Binder mutations against a TIGR02293 family antitoxin

The target is a bacterial toxin-antitoxin system antitoxin component of the TIGR02293 family.

Target sequence: MSAIESYAAPERLPTGEAARFARLLNLRDADGFTDLKLAHSVARGLPASAVSAVADMLAASVVARLVPEATLRRARQARKPLSREHSERLYDVARVLDAVGRAYHGDKARVDGFLNRPHPLLEGETPLNLAVSSSAGAEAVLNLIERADAGVAV

Starting binder sequence: STEELIEELEKIVAKYAKKIIKVIKSKLSVKEKKKEVLKIVKEGIKEVMKKGVTEEQGEDEFYPHYFFILDKIDAAQ

Predicted structure:
């Protein structure tokens, strides 16, 4: 079962978003993550295994845009964490996966459809392409999803 | 233009969000609220399709609303 499919049982998800992101990134002791612990982990660099966790949920060509294969190989050989820049890209993608997973209750086909379909309110870009391109792109996707959630509160 | 389309789509989304809020605040049962919210979502999808987006694109715009709303309805009961 992919990490996204666990979103079908929302009562089993951590209530804290940092713990949910840590689970998606397959971080050790994910359920104990706080916002601060996650911020420090991203700043110091995520482990290379976080790339594998994201790759299990997304297409391989997309994952290579987040952390190029040569960069990943070097990090593994040196037994060093990923750079802060690459870790922030993985963090942003995990935020988007969490939001879409919660919105579609872990329905993998709907999550994939949303992520890979041109969206009219994103000027025809796909949510996934924006999310992997930059932190601002991921924020645009999150704002779109959060607007749908906030619309109910208004 | 692209900007005009986005403005029109945002207005449609806001209109249907207001309809959904009225249902959530009503005295309808949980089951009736879910049924009415789904009906409103489907009407919204049809309206955005009149602006030239596909059904799947309309679903992308409205189904996050629907699922988040189901969660809020269940939490209130």
């Amino acid at each position: 079962m992919s990490a996204i499919e666990s979103y079908a049982a929302p009562e089993r998800l951590p209530t804290g978003e940092a713990a949910r992101f840590a689970r998606l990134l397959n971080l050790r002791d994910a359920d104990g993550f706080t916002d601060l612990k996650l911020a420090h982990s991203v700043a110091r660099g995520l482990p290379a295994s976080a790339v594998s966790a994201v790759a299990d949920m997304l297409a391989a060509s997309v994952v290579a845009r987040l952390v190029p294969e040569a960069t990943l190989r070097r990090a593994r050989q040196a037994r060093k964490p990923l750079s802060r820049e690459h870790s922030e890209r993985l963090y942003d993608v995990a935020r988007v996966l969490d939001a879409v997973g919660r919105a579609y209750h872990g329905d993998k086909a709907r999550v994939d459809g949303f992520l890979n379909r041109p969206h009219p309110l994103l000027e025809g870009e796909t949510p996934l392409n924006l999310a992997v391109s930059s932190s601002a792109g991921a924020e645009a996707v999150l704002n779109l999803i959060e607007r749908a959630d906030a619309g109910v509160a208004v | 233009s692209t900007e005009e389309l986005i403005e029109e789509l945002e207005k449609i989304v806001a209109k249907y969000a207001k309809k959904i809020i009225k249902v959530i605040k009503s005295k309808l049962s949980v089951k009736e609220k879910k049924k009415e919210v789904l009906k409103i979502v489907k009407e919204g999808i049809k309206e955005v399709m009149k602006k030239g987006v596909t059904e799947e694109q309309g679903e992308d715009e409205f189904y996050p609303h629907y699922f988040f709303i189901l969660d809020k309805i269940d939490a209130a009961q």

Every structure here was computed, and every outcome was judged from those models rather than measured.

1. The first mutant, A17Y with Q57M, scored far below its parent, the starting binder. Ala17 in binder helix 1 had only grazed target Gly151, but Gln57 in helix 3 had lain against target Arg117 and Pro120 and hydrogen-bonded to the backbone of Pro118. No reliable binding pose was predicted. Methionine cannot replace that hydrogen bond, though the bulky tyrosine may also have interfered.

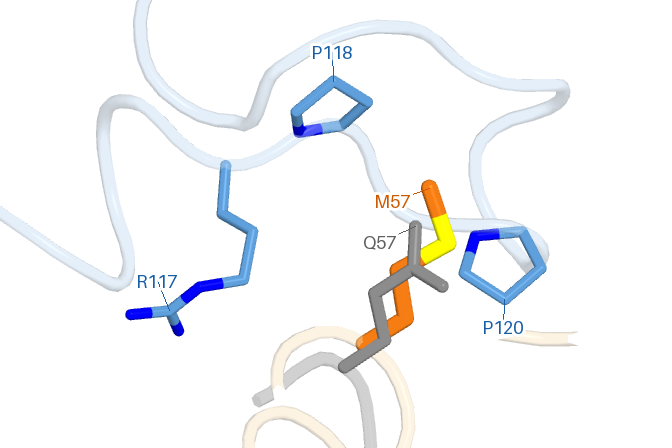
Q57M beside target Arg117, Pro118 and Pro120, with the old side chain gray, the new one orange and target residues blue. Each close-up shows one of several predicted models, with close polar atoms joined by dashes; a bond that most other predictions lack is treated as absent in the text.

2. With F67L and F68E, the modelled interface deteriorated sharply. These neighboring helix 3 rings had shared target Ala103, with Phe67 also covering target Tyr104 and Arg110, and Phe68 reaching target Arg102, Ile145 and Asp149. The mutant could not be placed with confidence. Leucine offers less surface, and glutamate would bring a negative charge near Asp149, so either could have been responsible.

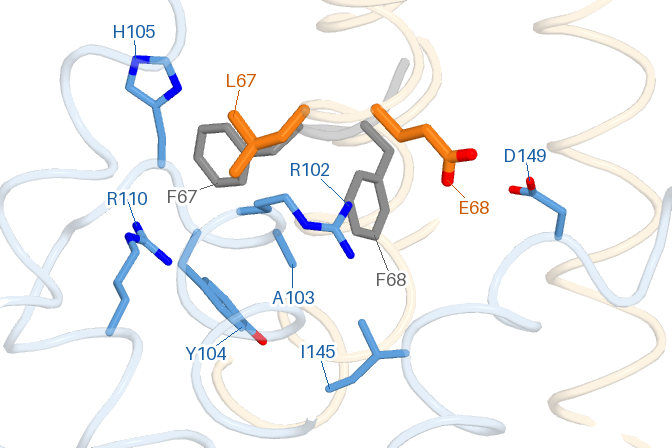
F67L and F68E among target Ala103, Tyr104, Arg110, Ile145 and Asp149.

3. D60E with E61R scored far below the parent. In binder helix 3, Asp60 had rested on target Phe114 and formed a salt bridge with Arg117, while Glu61 had hydrogen-bonded to target His119 and touched Leu121. No dependable pose emerged. A longer acid may have fitted the bridge poorly, or the new arginine may have been unfavorable near target Arg117.

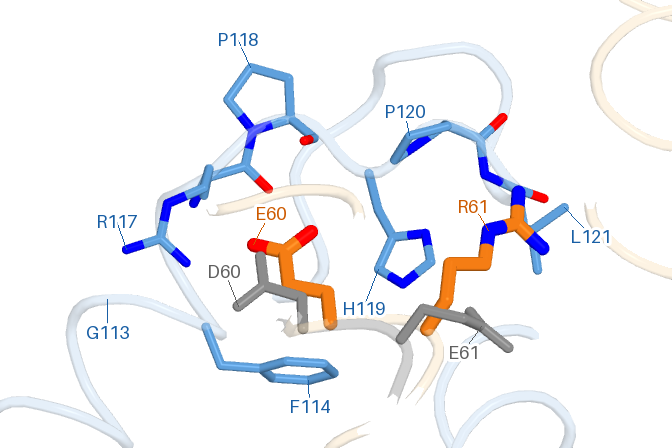
D60E and E61R, laid onto the parent's pose, with target Phe114, Arg117, His119 and Leu121.

4. Pairing A17S with E59F made the modelled interface deteriorate greatly. Binder Ala17 had only brushed target Gly151, and Glu59 in helix 3 had scarcely reached target Tyr104. The mutant had no convincing pose, a result that such marginal contacts do not explain.

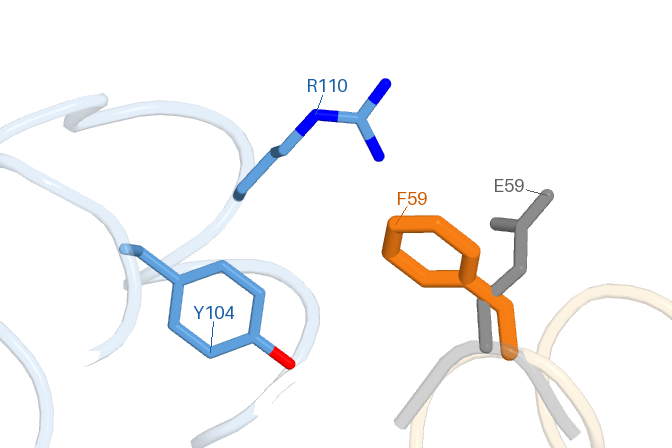
E59F near target Tyr104 and Arg110.

5. The mutant carrying I6M and F68W scored far below the parent. Ile6 in binder helix 1 had leaned on target Leu121, and binder Phe68 had sat against target Ala103 and Ile145. Both replacements were hydrophobic, yet the binder's placement became uncertain. Tryptophan may have been too large for the phenylalanine site, although its effect could not be separated from the methionine's.

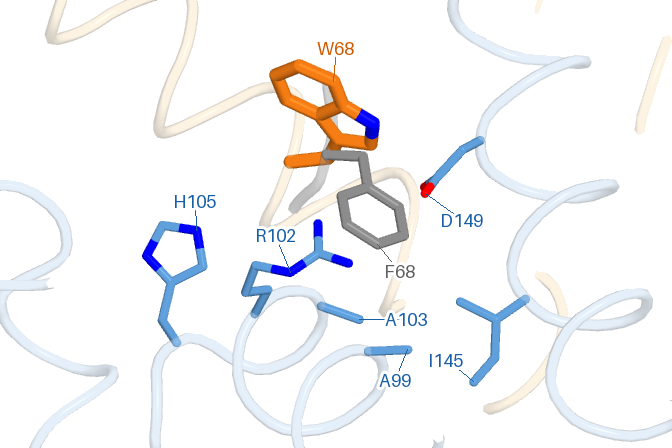
F68W with target Arg102, Ala103, Ile145 and Asp149.

6. On its own, D60S caused a large deterioration of the modelled interface and left no trustworthy pose. Serine is neutral and shorter than aspartate, so it could not keep the salt bridge to target Arg117 and would offer less contact to target Phe114. This single mutation suggested that the charge pair was an important anchor.

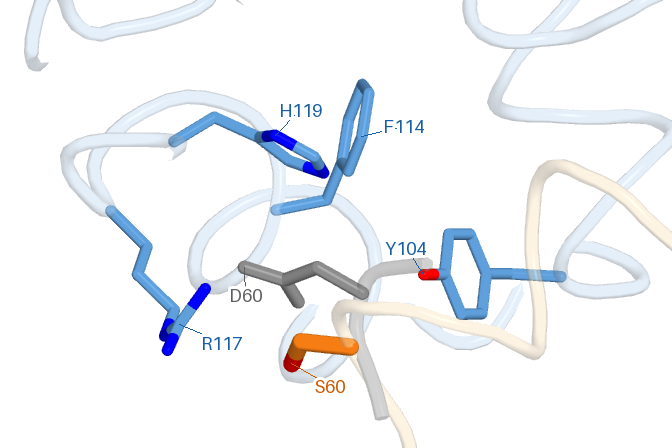
D60S with target Tyr104, Phe114, Arg117 and His119.

7. E61P scored far below the parent, with no well-defined complex. The mutation removed the side chain that had hydrogen-bonded to target His119 and touched target Leu121. Proline also lacks the backbone amide hydrogen that a helix uses, so distortion of binder helix 3 may have mattered more than those contacts.

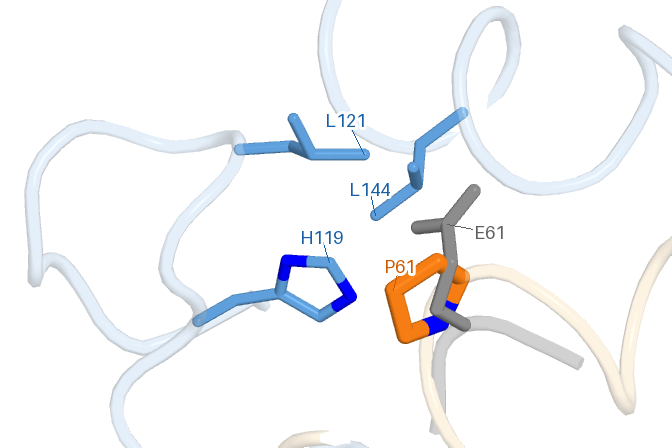
E61P beside target His119, Leu121 and Leu144.

8. E10D and Q57D together made the modelled interface deteriorate severely. Glu10 in binder helix 1 had formed a salt bridge with target Arg147, and binder Gln57 had bonded to the backbone of target Pro118. The prediction gave no reliable arrangement. Both side chains became shorter and may have fallen out of reach, and aspartate also lacks glutamine's hydrogen-bond donor.

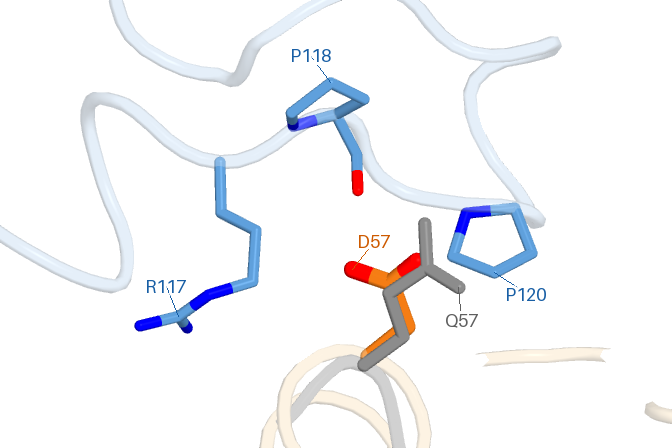
Q57D, laid onto the parent's pose, with target Arg117, Pro118 and Pro120.

9. With I21A and H65A, the modelled interface improved, and this mutant became the parent. Ile21 in binder helix 1 had skimmed target Gly151, Val152 and Ala153, whereas Ala21 skimmed only Val152. In helix 3, Ala65 kept the contact that histidine had made with target Ala148. Smaller side chains plausibly accommodated the target's C-terminal end better, but neither mutation was tested alone.

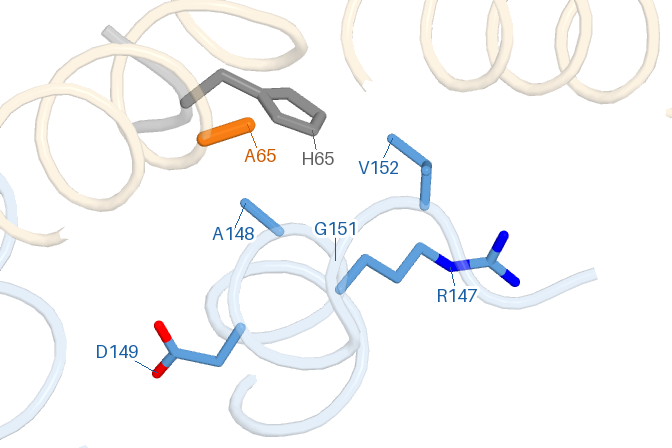
H65A with target Arg147, Ala148, Gly151 and Val152.

10. K72R scored below the new parent. Lys72, late in binder helix 3, had made both a salt bridge to target Asp149 and a hydrogen bond to its backbone. Arginine kept the bridge and lay against Asp149 but lost the backbone bond, suggesting that lysine's compact charged tip suited the geometry better.

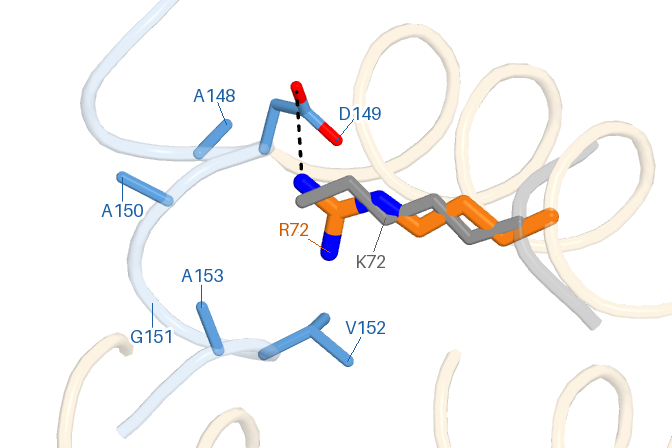
K72R beside target Asp149, Val152 and Ala153.

11. The combination of L9W and K72N scored far below the parent. Leu9 in binder helix 1 had contacted target Leu121, and binder Lys72 had held target Asp149. The mutant's pose was unresolved. Short, neutral asparagine could not preserve the salt bridge, and tryptophan may have crowded the loop around Leu121.

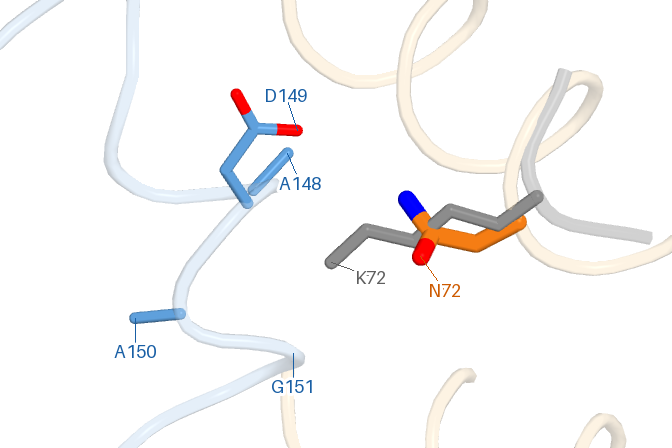
K72N, laid onto the parent's pose, with target Ala148, Asp149 and Gly151.

12. Under Y63M and A65L, the modelled interface deteriorated sharply. These helix 3 positions had set a tyrosine against target Tyr104 and an alanine against target Ala148. No credible pose remained. Losing the aromatic contact could have contributed, as could returning bulk to binder position 65.

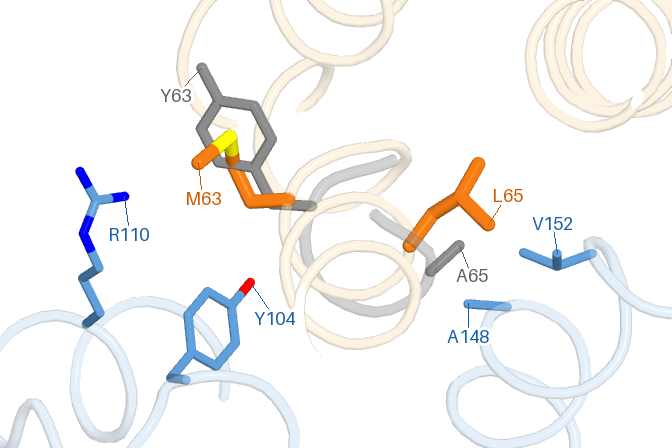
Y63M and A65L with target Tyr104, Arg110, Ala148 and Val152.

13. I69A scored far above the parent and was carried forward. Ile69 in binder helix 3 had made no consistent target contact, and Ala69 only grazed target Val152. The larger changes lay elsewhere: binder Ala17 now met target Gly151, binder Lys25 met target Val154, and binder Pro64 met target Ile145. In exchange, binder Ala65 and Phe68 lost contact with target Ala148 and Arg102, respectively, and Lys72 lost its bond to the backbone of target Asp149. Removing the branched side chain probably let the target's C-terminal end settle against helix 1.

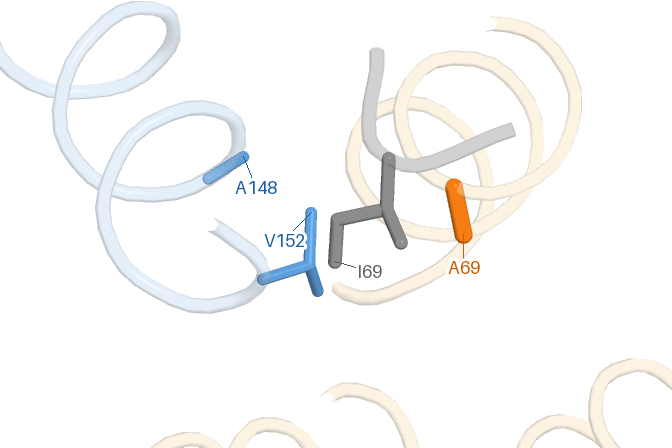
I69A near target Ala148 and Val152.

14. With Y63W, the modelled interface deteriorated. Binder Tyr63 had contacted both Tyr104 and Arg110 of the target, but tryptophan retained only Tyr104, and binder Phe67 lost Arg110 too. New contacts from binder Ile6 and Glu61 to target Leu121 did not compensate. The larger ring seemed to disturb the packing around Arg110.

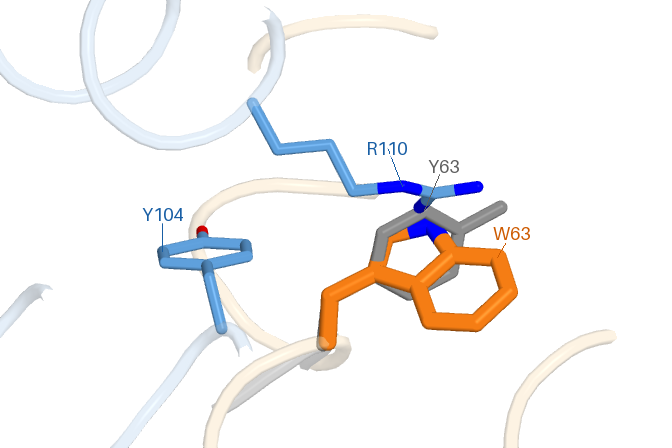
Y63W with target Tyr104 and Arg110.

15. A21V scored about level with the parent, so alanine was retained. Both side chains rested on target Val152, and the mutant added contacts from binder Ile6 to target Leu121 and from binder Ala69 to target Val152. This helix 1 position apparently had room for a slightly larger hydrophobic group without benefiting from it.

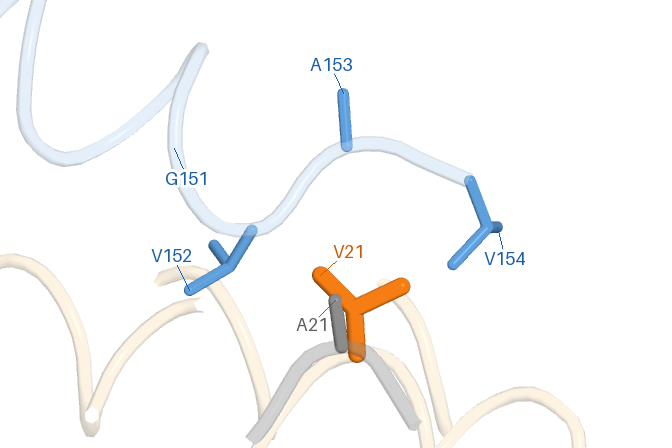
A21V beside target Gly151, Val152, Ala153 and Val154.

16. V53F scored far below the parent. From the binder loop before helix 3, phenylalanine contacted target Pro120 as valine had. Binder Leu9 gained contact with target Pro120, and binder Glu10 and Glu61 with target Leu121, but binder Pro64 lost target Ile145 and binder Phe67 lost target Arg110. The ring may have tipped the binder toward the Pro120 loop at the expense of its central packing.

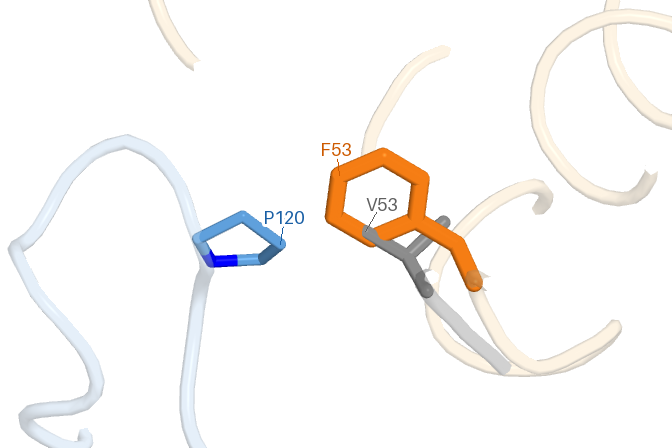
V53F next to target Pro120.

17. With T2S and E61M, the modelled interface improved, and both mutations were kept. Ser2, at the start of binder helix 1, brushed target Glu123 just as threonine had. In the parent, binder Glu61 only skimmed target His119, Pro120 and Leu121, whereas Met61 packed against Pro120 and Leu121. Binder Ile6 also gained contact with target Glu123. A flexible nonpolar side chain plausibly suited this hydrophobic stretch of loop, though the pairing left each mutation's share unknown.

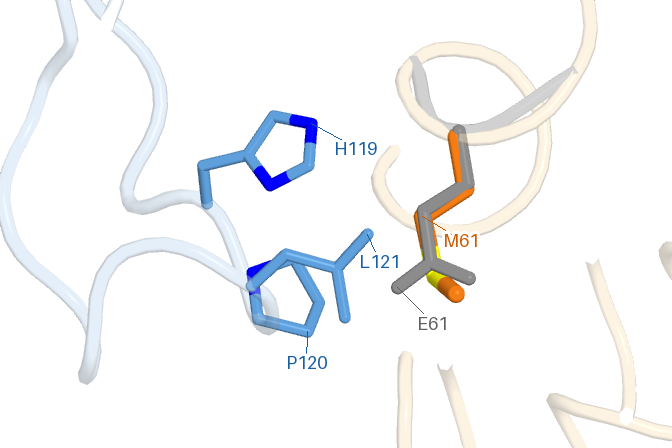
E61M with target His119, Pro120 and Leu121.

18. D60A with F67K scored far below the parent. Binder Asp60 had touched target Phe114 and paired with Arg117, while binder Phe67 had lain against target Tyr104, His105 and Arg110. The mutant could not be positioned reliably. Alanine removed the acid, as serine had earlier, and lysine replaced an aromatic face with a positive charge near Arg110. Either change might have sufficed.

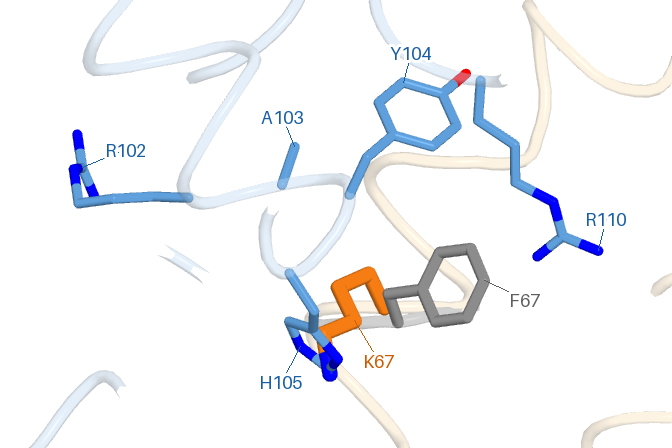
F67K, laid onto the parent's pose, with target Tyr104, His105 and Arg110.

The best design overall was mutant 17, which carried T2S, I21A, E61M, H65A and I69A. It scored far above the starting binder, and its interface was predicted with confidence.

Final binder sequence: SSEELIEELEKIVAKYAKKIAKVIKSKLSVKEKKKEVLKIVKEGIKEVMKKGVTEEQGEDMFYPAYFFALDKIDAAQ

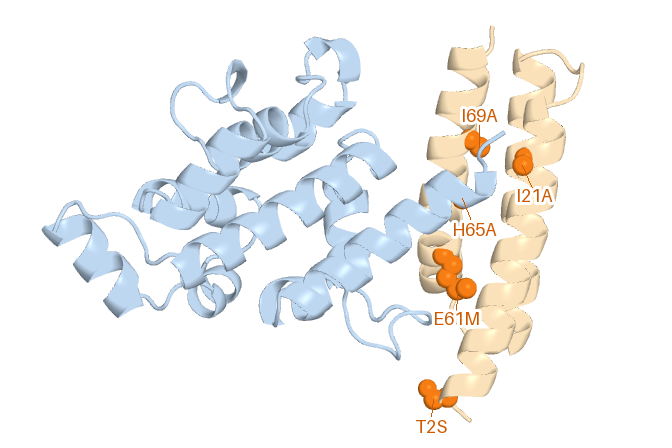
The final complex, with the target pale blue, the binder pale orange and side chains that differ from the start as orange spheres.

Against this target, the predictions favored an interface carried mainly by binder helix 3. Along the target loop from Arg117 to Leu121, they favored aspartate at binder position 60 for the Arg117 salt bridge, glutamine at 57 for the Pro118 backbone, and a modest hydrophobic residue such as valine at 53. Nonpolar Met61 fitted here too, although it was tested only alongside T2S.

Farther along the helix, the preferred model set binder Tyr63 and Phe67 against target Tyr104 and Arg110, with binder Pro64 and Phe68 against target Ile145. Binder Asp71 hydrogen-bonded to target His105, and lysine was favored over arginine at 72 for pairing with target Asp149. The evidence for binder Gln57, Phe67 and Phe68 came only from double mutants, and Pro64 and Asp71 were never varied.

Near the target's C-terminal end, the predictions favored leaving room: alanine at binder position 69 most clearly, alanine at 65, and alanine or valine at 21. In that arrangement, binder Ala17, Ile20, Ala21, Ile24 and Lys25 lined target Gly151, Val152 and Val154. The predictions disfavored removing the acid at binder position 60, putting proline at 61, or adding bulk at 53 or 63, and they disfavored every mutant that replaced Phe67 or Phe68.